# A nanobody against an HxlR-type helix-turn-helix protein

The starting design is a 121-residue nanobody modelled against an HTH hxlR-type domain-containing protein from Actinomycetes. Its three CDR loops and part of its framework rest on a largely helical surface.

Target sequence: MTQREPDAGAILPYCPYFDAATRMLGRRWAATVLRVLVVGPARFSDIAAAIPGMTDKLLSQRLKDLEVEGMVERRVDPGPPVRVDYRLTEKGAALSKVLLALNRWALRWVEPVAH

Starting design: DVQLVESGGGLVQAGGSLRLSCAASGFTLSDYVMYWGRQAPGKGREWVSGLSEVLGTTAYASSVKGRFTISRDNAKNTLYLQMNNLKPEDTALYYCARADDGGSWYYYGYWGQGTQVTVSS

Predicted complex (target, then binder):
Amino acid sequence: MTQREPDAGAILPYCPYFDAATRMLGRRWAATVLRVLVVGPARFSDIAAAIPGMTDKLLSQRLKDLEVEGMVERRVDPGPPVRVDYRLTEKGAALSKVLLALNRWALRWVEPVAH
Amino acid sequence: DVQLVESGGGLVQAGGSLRLSCAASGFTLSDYVMYWGRQAPGKGREWVSGLSEVLGTTAYASSVKGRFTISRDNAKNTLYLQMNNLKPEDTALYYCARADDGGSWYYYGYWGQGTQVTVSS
């Protein structure tokens, strides 16, 4: 019985989709912002407080970048008081497995150091 | 086989407290982002609280912040929601959920069947 495997000719050494995804996630703090939002929707100030060294200017830019990429949306909930939060889109939420797996791998293999 | 079983709901007077439990089986609870959510009659599902994998960082909806506390007991593989100073608007079916491989609170996950909380004025 032969186990089905991808044809070697169908697997490219370079995958432009993988490359594009890793470039998006490699922007400074992009993956970290997404990971914060996996836990739940959050206000701008909550996201900023969760990321050491984050400035309001950089967070604003990162959130705009992620909105342009269709990963994050800004939501306004009417009512007293009016509430504004950020949350993952369906596209952004689909990445949760990758973020979870990366975090588990990092907890085992990566030494966080102060530098 | 992933299973989530909620308990601890009931009828309580406004200002009272309840603790909800969510017994998890088929997976290690601390390996996943976990949520509590609720659904009142005639309304959509509402995210209430989240608890991150491993480190256990918490987040809360503004309507419950300061009154509700999410926690877990890894030895019992159980998630909790301590609800204090309950209000009639907290009346809902409460359920726990686990983030799935391609999901978040709003998209794709495993959900329990829920436990009813009714807050009388």

Numbering is sequential along each chain and follows no antibody scheme. Every structure and outcome here reflects how a structure prediction model sees the interface, and none is a laboratory measurement.

Binder V33, Y35 and W47 cover the target stretch from V38 to P41. Binder D31, E53 and K65 form salt bridges with target R104, R35 and D46, respectively. CDR3 follows the target from T89 to K97, using backbone hydrogen bonds and the ring of binder Y107. Each mutant carries replacements in the binder and is compared with the current lead, initially this design.

## 1. V54->W

V54->W is predicted to be harmful. In the lead, this CDR2 valine lies against target L107, whereas the tryptophan mutant cannot be placed reliably. Both side chains are hydrophobic, so the likely difficulty is fitting a broad, rigid indole against the helix.

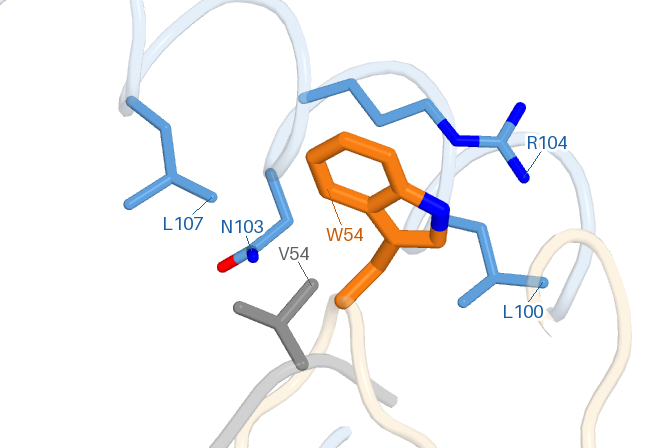
V54->W beside target L100, N103, R104 and L107, with the old side chain in gray, the new one in orange and target residues in blue. Here and below, any dashes link polar atoms that lie close in one sampled model; the text counts only contacts that most of the models share.

## 2. E53->W

With E53->W, predicted binding is weaker. The CDR2 glutamate forms a salt bridge with target R35, packs against target L100 and hydrogen-bonds to target N103. The mutant's contacts are uncertain, but tryptophan cannot supply the charge pairing and may be too large for the space.

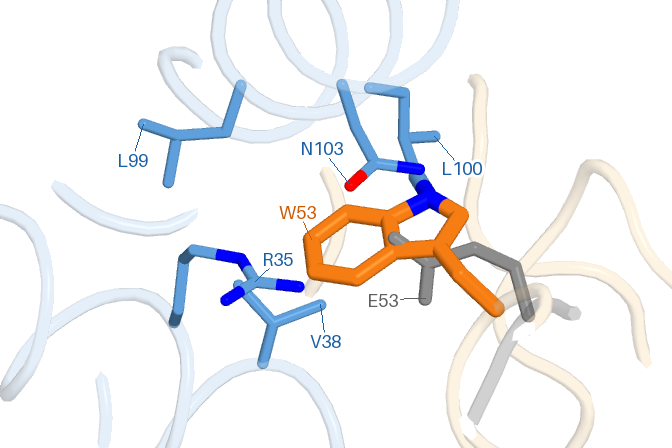
E53->W among target R35, V38, L99, L100 and N103.

## 3. G103->E

G103->E scores below the current lead. The backbone of this CDR3 glycine hydrogen-bonds to target S96 and to the backbone of target A93. No dependable pose emerges with glutamate, and such a close approach to the helix may leave little room for a side chain.

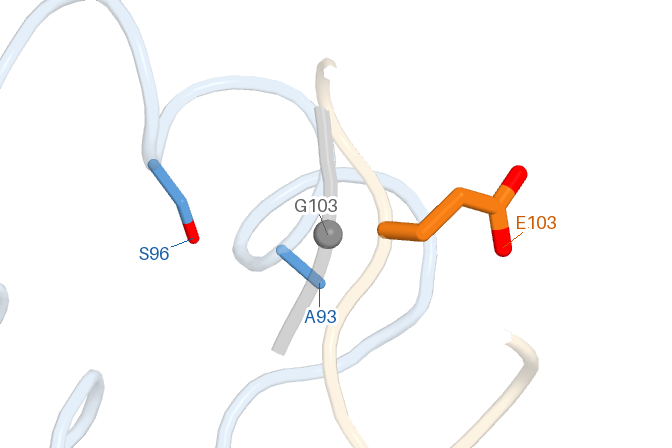
G103->E next to target A93 and S96.

## 4. Y32->I + G50->Y + Y107->V

Y32->I + G50->Y + Y107->V comes out far behind in the prediction. In the lead, Y32 of CDR1 has no consistent target contact, and G50 of CDR2 only grazes target V39. Binder Y107 lies across target T89, E90 and A93 and hydrogen-bonds to the E90 backbone.

Valine gives up that ring and its hydroxyl, while tyrosine at position 50 adds considerable bulk. Either could matter, but the mutant's pose is unresolved and the replacements cannot be judged separately.

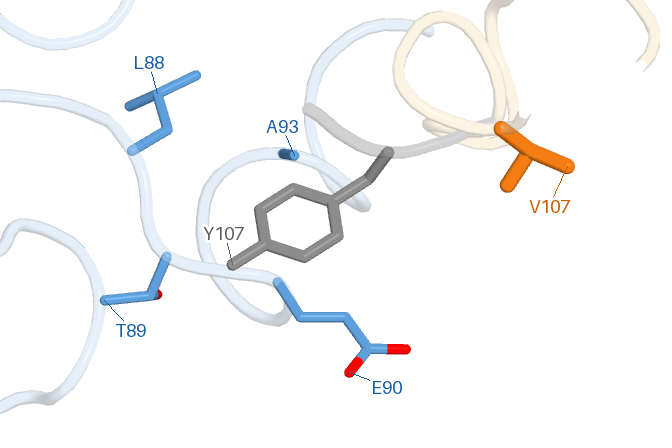
Y107->V near target L88, T89, E90 and A93, with the mutant laid onto the lead's pose.

## 5. G50->F + L51->F + D100->S

G50->F + L51->F + D100->S is predicted to weaken binding greatly. Binder G50 and L51 both brush target V39, while D100 in CDR3 has no lasting partner on the target. Adjacent phenyl rings could crowd the start of CDR2, although without a trustworthy structure no single replacement can be blamed.

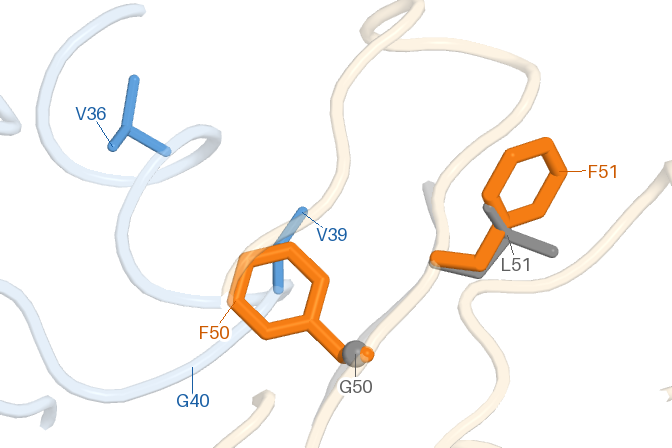
G50->F + L51->F near target V36, V39 and G40, superimposed on the lead's pose.

## 6. G103->F

Predicted binding is weaker with G103->F. The glycine's backbone bonds to target A93 and S96 cannot be confirmed in the poorly defined mutant complex. An acidic and an aromatic side chain both fare badly here, which suggests a need for glycine's small size or backbone freedom.

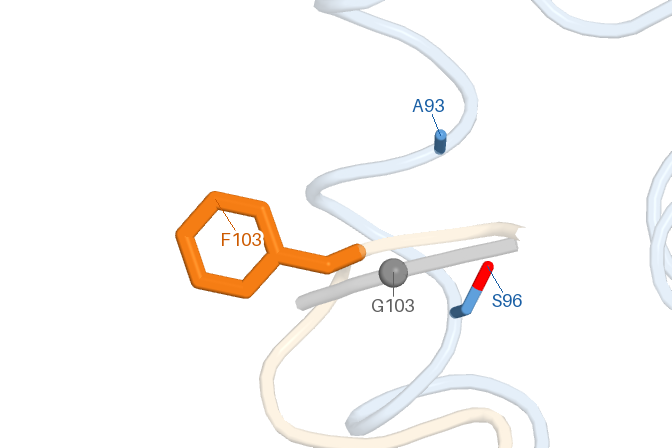
G103->F beside target A93 and S96.

## 7. L51->I

L51->I comes out behind in the prediction. Binder L51 makes only glancing contact with target V39, and the isoleucine's placement is uncertain, so the contacts do not explain the result. Branching closer to the backbone might alter how CDR2 is supported.

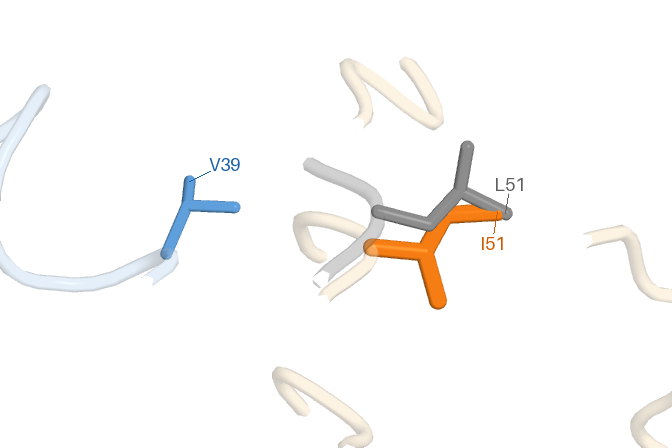
L51->I with target V39.

## 8. G102->I

G102->I is predicted to weaken binding. This CDR3 glycine skims target A93, A94 and K97, and the mutant has no well-defined docking position. Light contact need not mean spare room: a branched side chain may push the loop off the helix or restrict its bend.

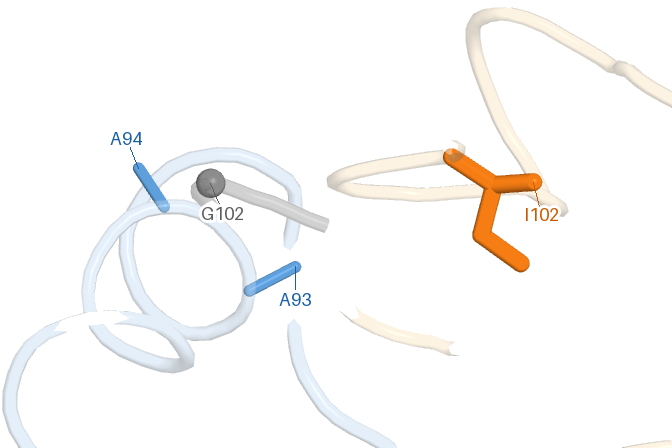
G102->I near target A93 and A94, overlaid on the lead's pose.

## 9. Y107->N

The Y107->N mutant scores below the current lead. Its contacts cannot be read with confidence. Asparagine can form hydrogen bonds, but it is probably too short to cover target T89, E90 and A93 and reach the E90 backbone as tyrosine does.

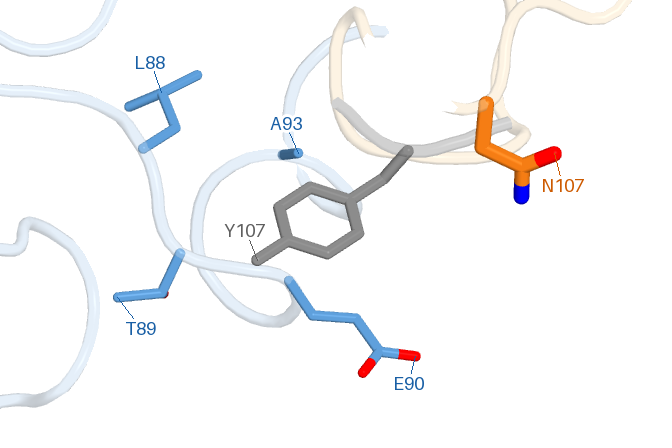
Y107->N beside target L88, T89, E90 and A93.

## 10. D31->T + G103->K + Y107->D

Together, D31->T + G103->K + Y107->D are predicted to be harmful. Threonine removes the CDR1 charge that pairs with target R104. Lysine adds a long side chain where the loop meets target A93 and S96, and aspartate puts an acid in place of the ring beside target E90. Each is a plausible cost, but there is no reliable pose and their shares are unknown.

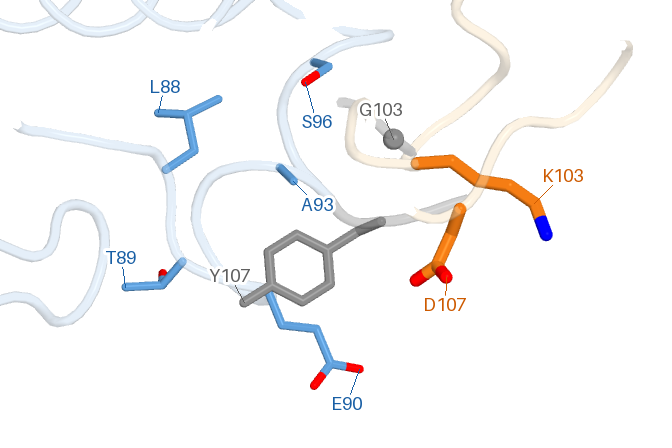
G103->K + Y107->D with target L88, T89, E90, A93 and S96.

## 11. G50->L

G50->L scores far below the current lead. Glycine makes only marginal contact with target V39, and leucine leaves the complex ill-defined. This mutant isolates position 50, suggesting that a large side chain there obstructs the approach to the target. The same crowding could contribute in mutants 4 and 5.

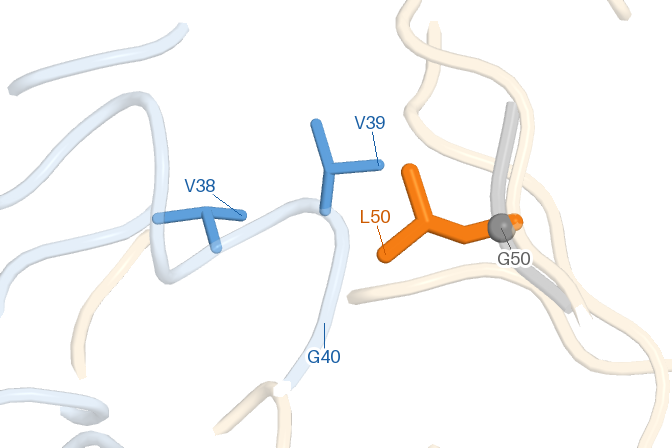
G50->L near target V38, V39 and G40, placed on the lead's pose.

## 12. Y107->H

Y107->H is predicted to be harmful. Histidine keeps an aromatic ring, but gives no convincing arrangement against target T89, E90 and A93. Alongside the other replacements here, this points to a need for tyrosine's size and reach. The starting design remains the current lead.

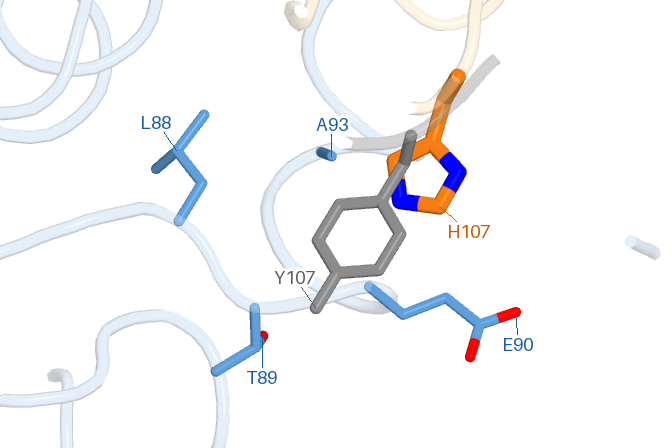
Y107->H next to target L88, T89, E90 and A93.

## 13. Y106->D

Y106->D is predicted to strengthen binding. The CDR3 tyrosine rests against target P41 and R87, whereas aspartate forms a salt bridge with that arginine. Neighbouring binder W105 now packs against target P41, so the loop appears to gain a charge pair while keeping the proline covered. This mutant becomes the current lead.

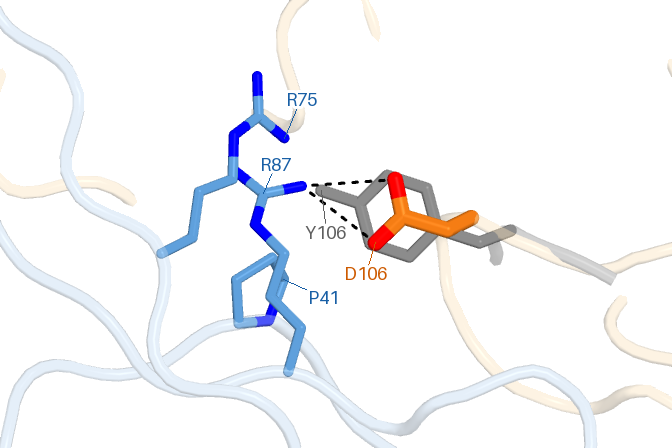
Y106->D among target P41, R75 and R87.

## 14. E53->W

On the lead carrying D106, E53->W comes out far behind in the prediction. Here the glutamate pairs with target R35 and touches target L100, and the tryptophan mutant again cannot be positioned with confidence. As in mutant 2, added bulk, lost charge or both may be responsible. Glutamate stays.

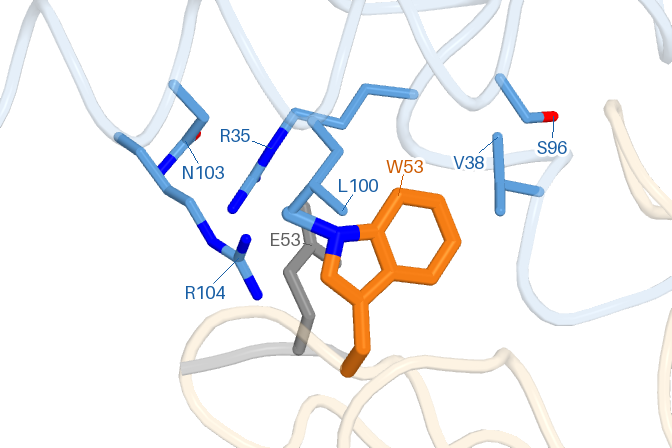
E53->W with target R35, V38, S96, L100, N103 and R104.

## 15. V54->I + T57->M + G102->S

With V54->I + T57->M + G102->S, predicted binding is stronger. Where valine meets target L107, binder I54 packs against target L100 and R104, and its backbone hydrogen-bonds to target N103. Also in CDR2, T57 hardly reaches target V39, but the longer, flexible methionine spreads over target R35, V36 and V39. Binder position 102 goes from light contact with target A93, A94 and S96 to a backbone-to-backbone hydrogen bond with A94.

Nearby contacts shift too. Binder W47 gains a hydrogen bond to the target V39 backbone, and the binder L55 backbone gains one to target R35. Binder E53 loses its salt bridge and its packing against target L100, and binder W105 leaves target P41. Fuller nonpolar packing and new hydrogen bonds plausibly outweigh these losses, though this mutant isolates no replacement. All three pass into the current lead.

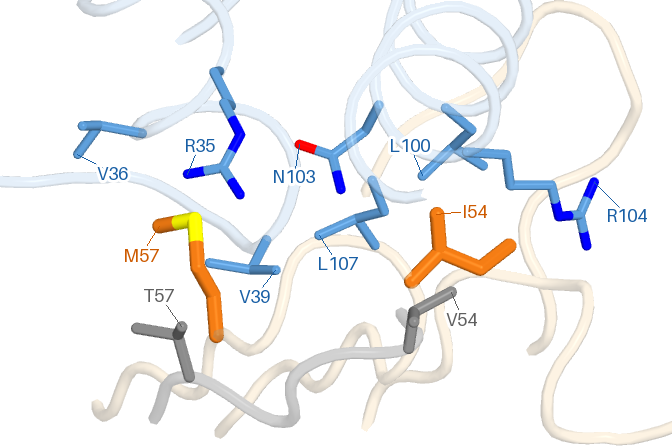
V54->I + T57->M among target R35, V36, V39, L100, N103, R104 and L107.

## 16. V33->I + L51->I + M57->L

V33->I + L51->I + M57->L is predicted to be very harmful. In the lead, V33 of CDR1 fits against target V38, V39 and L100, binder L51 grazes target V39, and binder M57 spans target R35, V36 and V39. The mutant yields no reliable contacts.

All three replacements stay hydrophobic, so shape is the likely issue. L51->I is unfavorable alone in mutant 7, but its share here is unknown. None is kept.

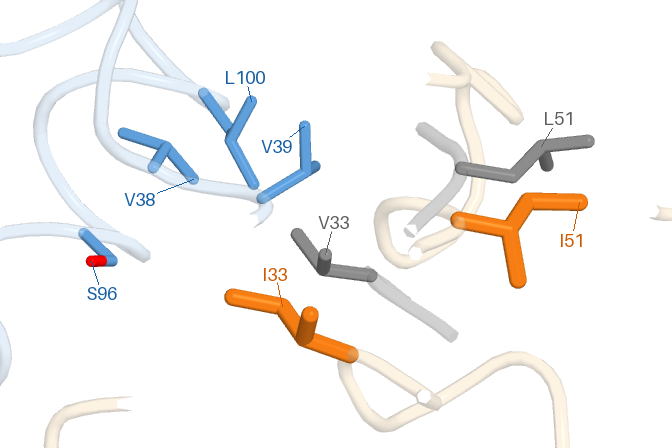
V33->I + L51->I near target V38, V39, S96 and L100.

## 17. S102->G

S102->G comes out ahead in the prediction. The restored glycine keeps the backbone hydrogen bond with target A94, so that bond does not require serine. Binder D101 regains a backbone bond with target K97, binder S104 packs against target L88, and binder W105 returns to target P41.

Glycine probably lets CDR3 settle more closely along the target. The result also suggests that the gain in mutant 15 comes from one or both CDR2 replacements. This mutant becomes the current lead.

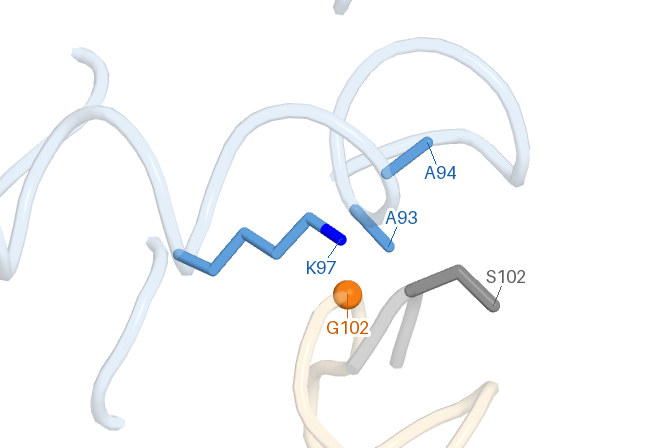
S102->G beside target A93, A94 and K97.

## The final design

Mutant 17 ranks highest in the series, with predicted binding far stronger than that of the start and a confidently modelled interface. It differs from the starting design by V54->I + T57->M + Y106->D.

Final design: DVQLVESGGGLVQAGGSLRLSCAASGFTLSDYVMYWGRQAPGKGREWVSGLSEILGMTAYASSVKGRFTISRDNAKNTLYLQMNNLKPEDTALYYCARADDGGSWDYYGYWGQGTQVTVSS

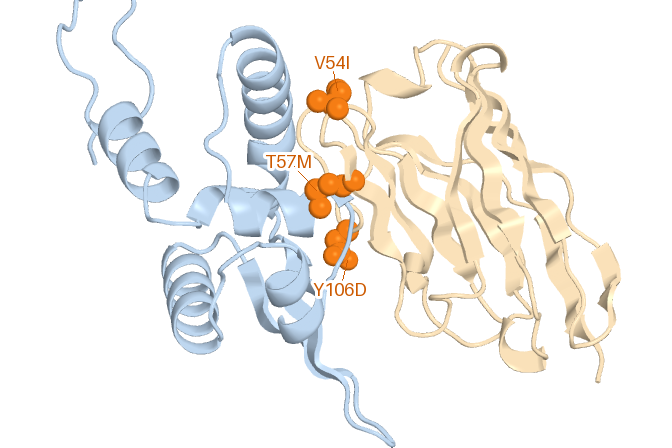
The whole final complex, with the target in pale blue, the binder in pale orange and the side chains that differ from the start as orange spheres.

## What this target wants from a binder

The predictions favor closely fitted nonpolar cover for target V36, V38, V39, P41 and L100. Binder V33, Y35, W47, L55 and W105 supply it, together with I54 and M57, a branched aliphatic residue and a long flexible one whose benefit is seen only in combination.

Around this patch, they favor complementary charges. Binder D106 pairs with target R75 and R87 in the final model and is preferred to tyrosine. Binder D31 meets target R104, and binder K65 meets target D46, though it also lies near the like charge of target R43. Along the target helix from E90 to K97, the preference is for glycine at binder positions 102 and 103, whose backbones make the hydrogen bonds, and for tyrosine at 107.

The predictions argue against bulk at binder position 50 above all, and also against tryptophan at 53 or 54, isoleucine at 51, side chains at 102 or 103, and smaller substitutes for Y107. They favor keeping the interface glycines and adding packing or charge where an existing side chain already faces a suitable partner.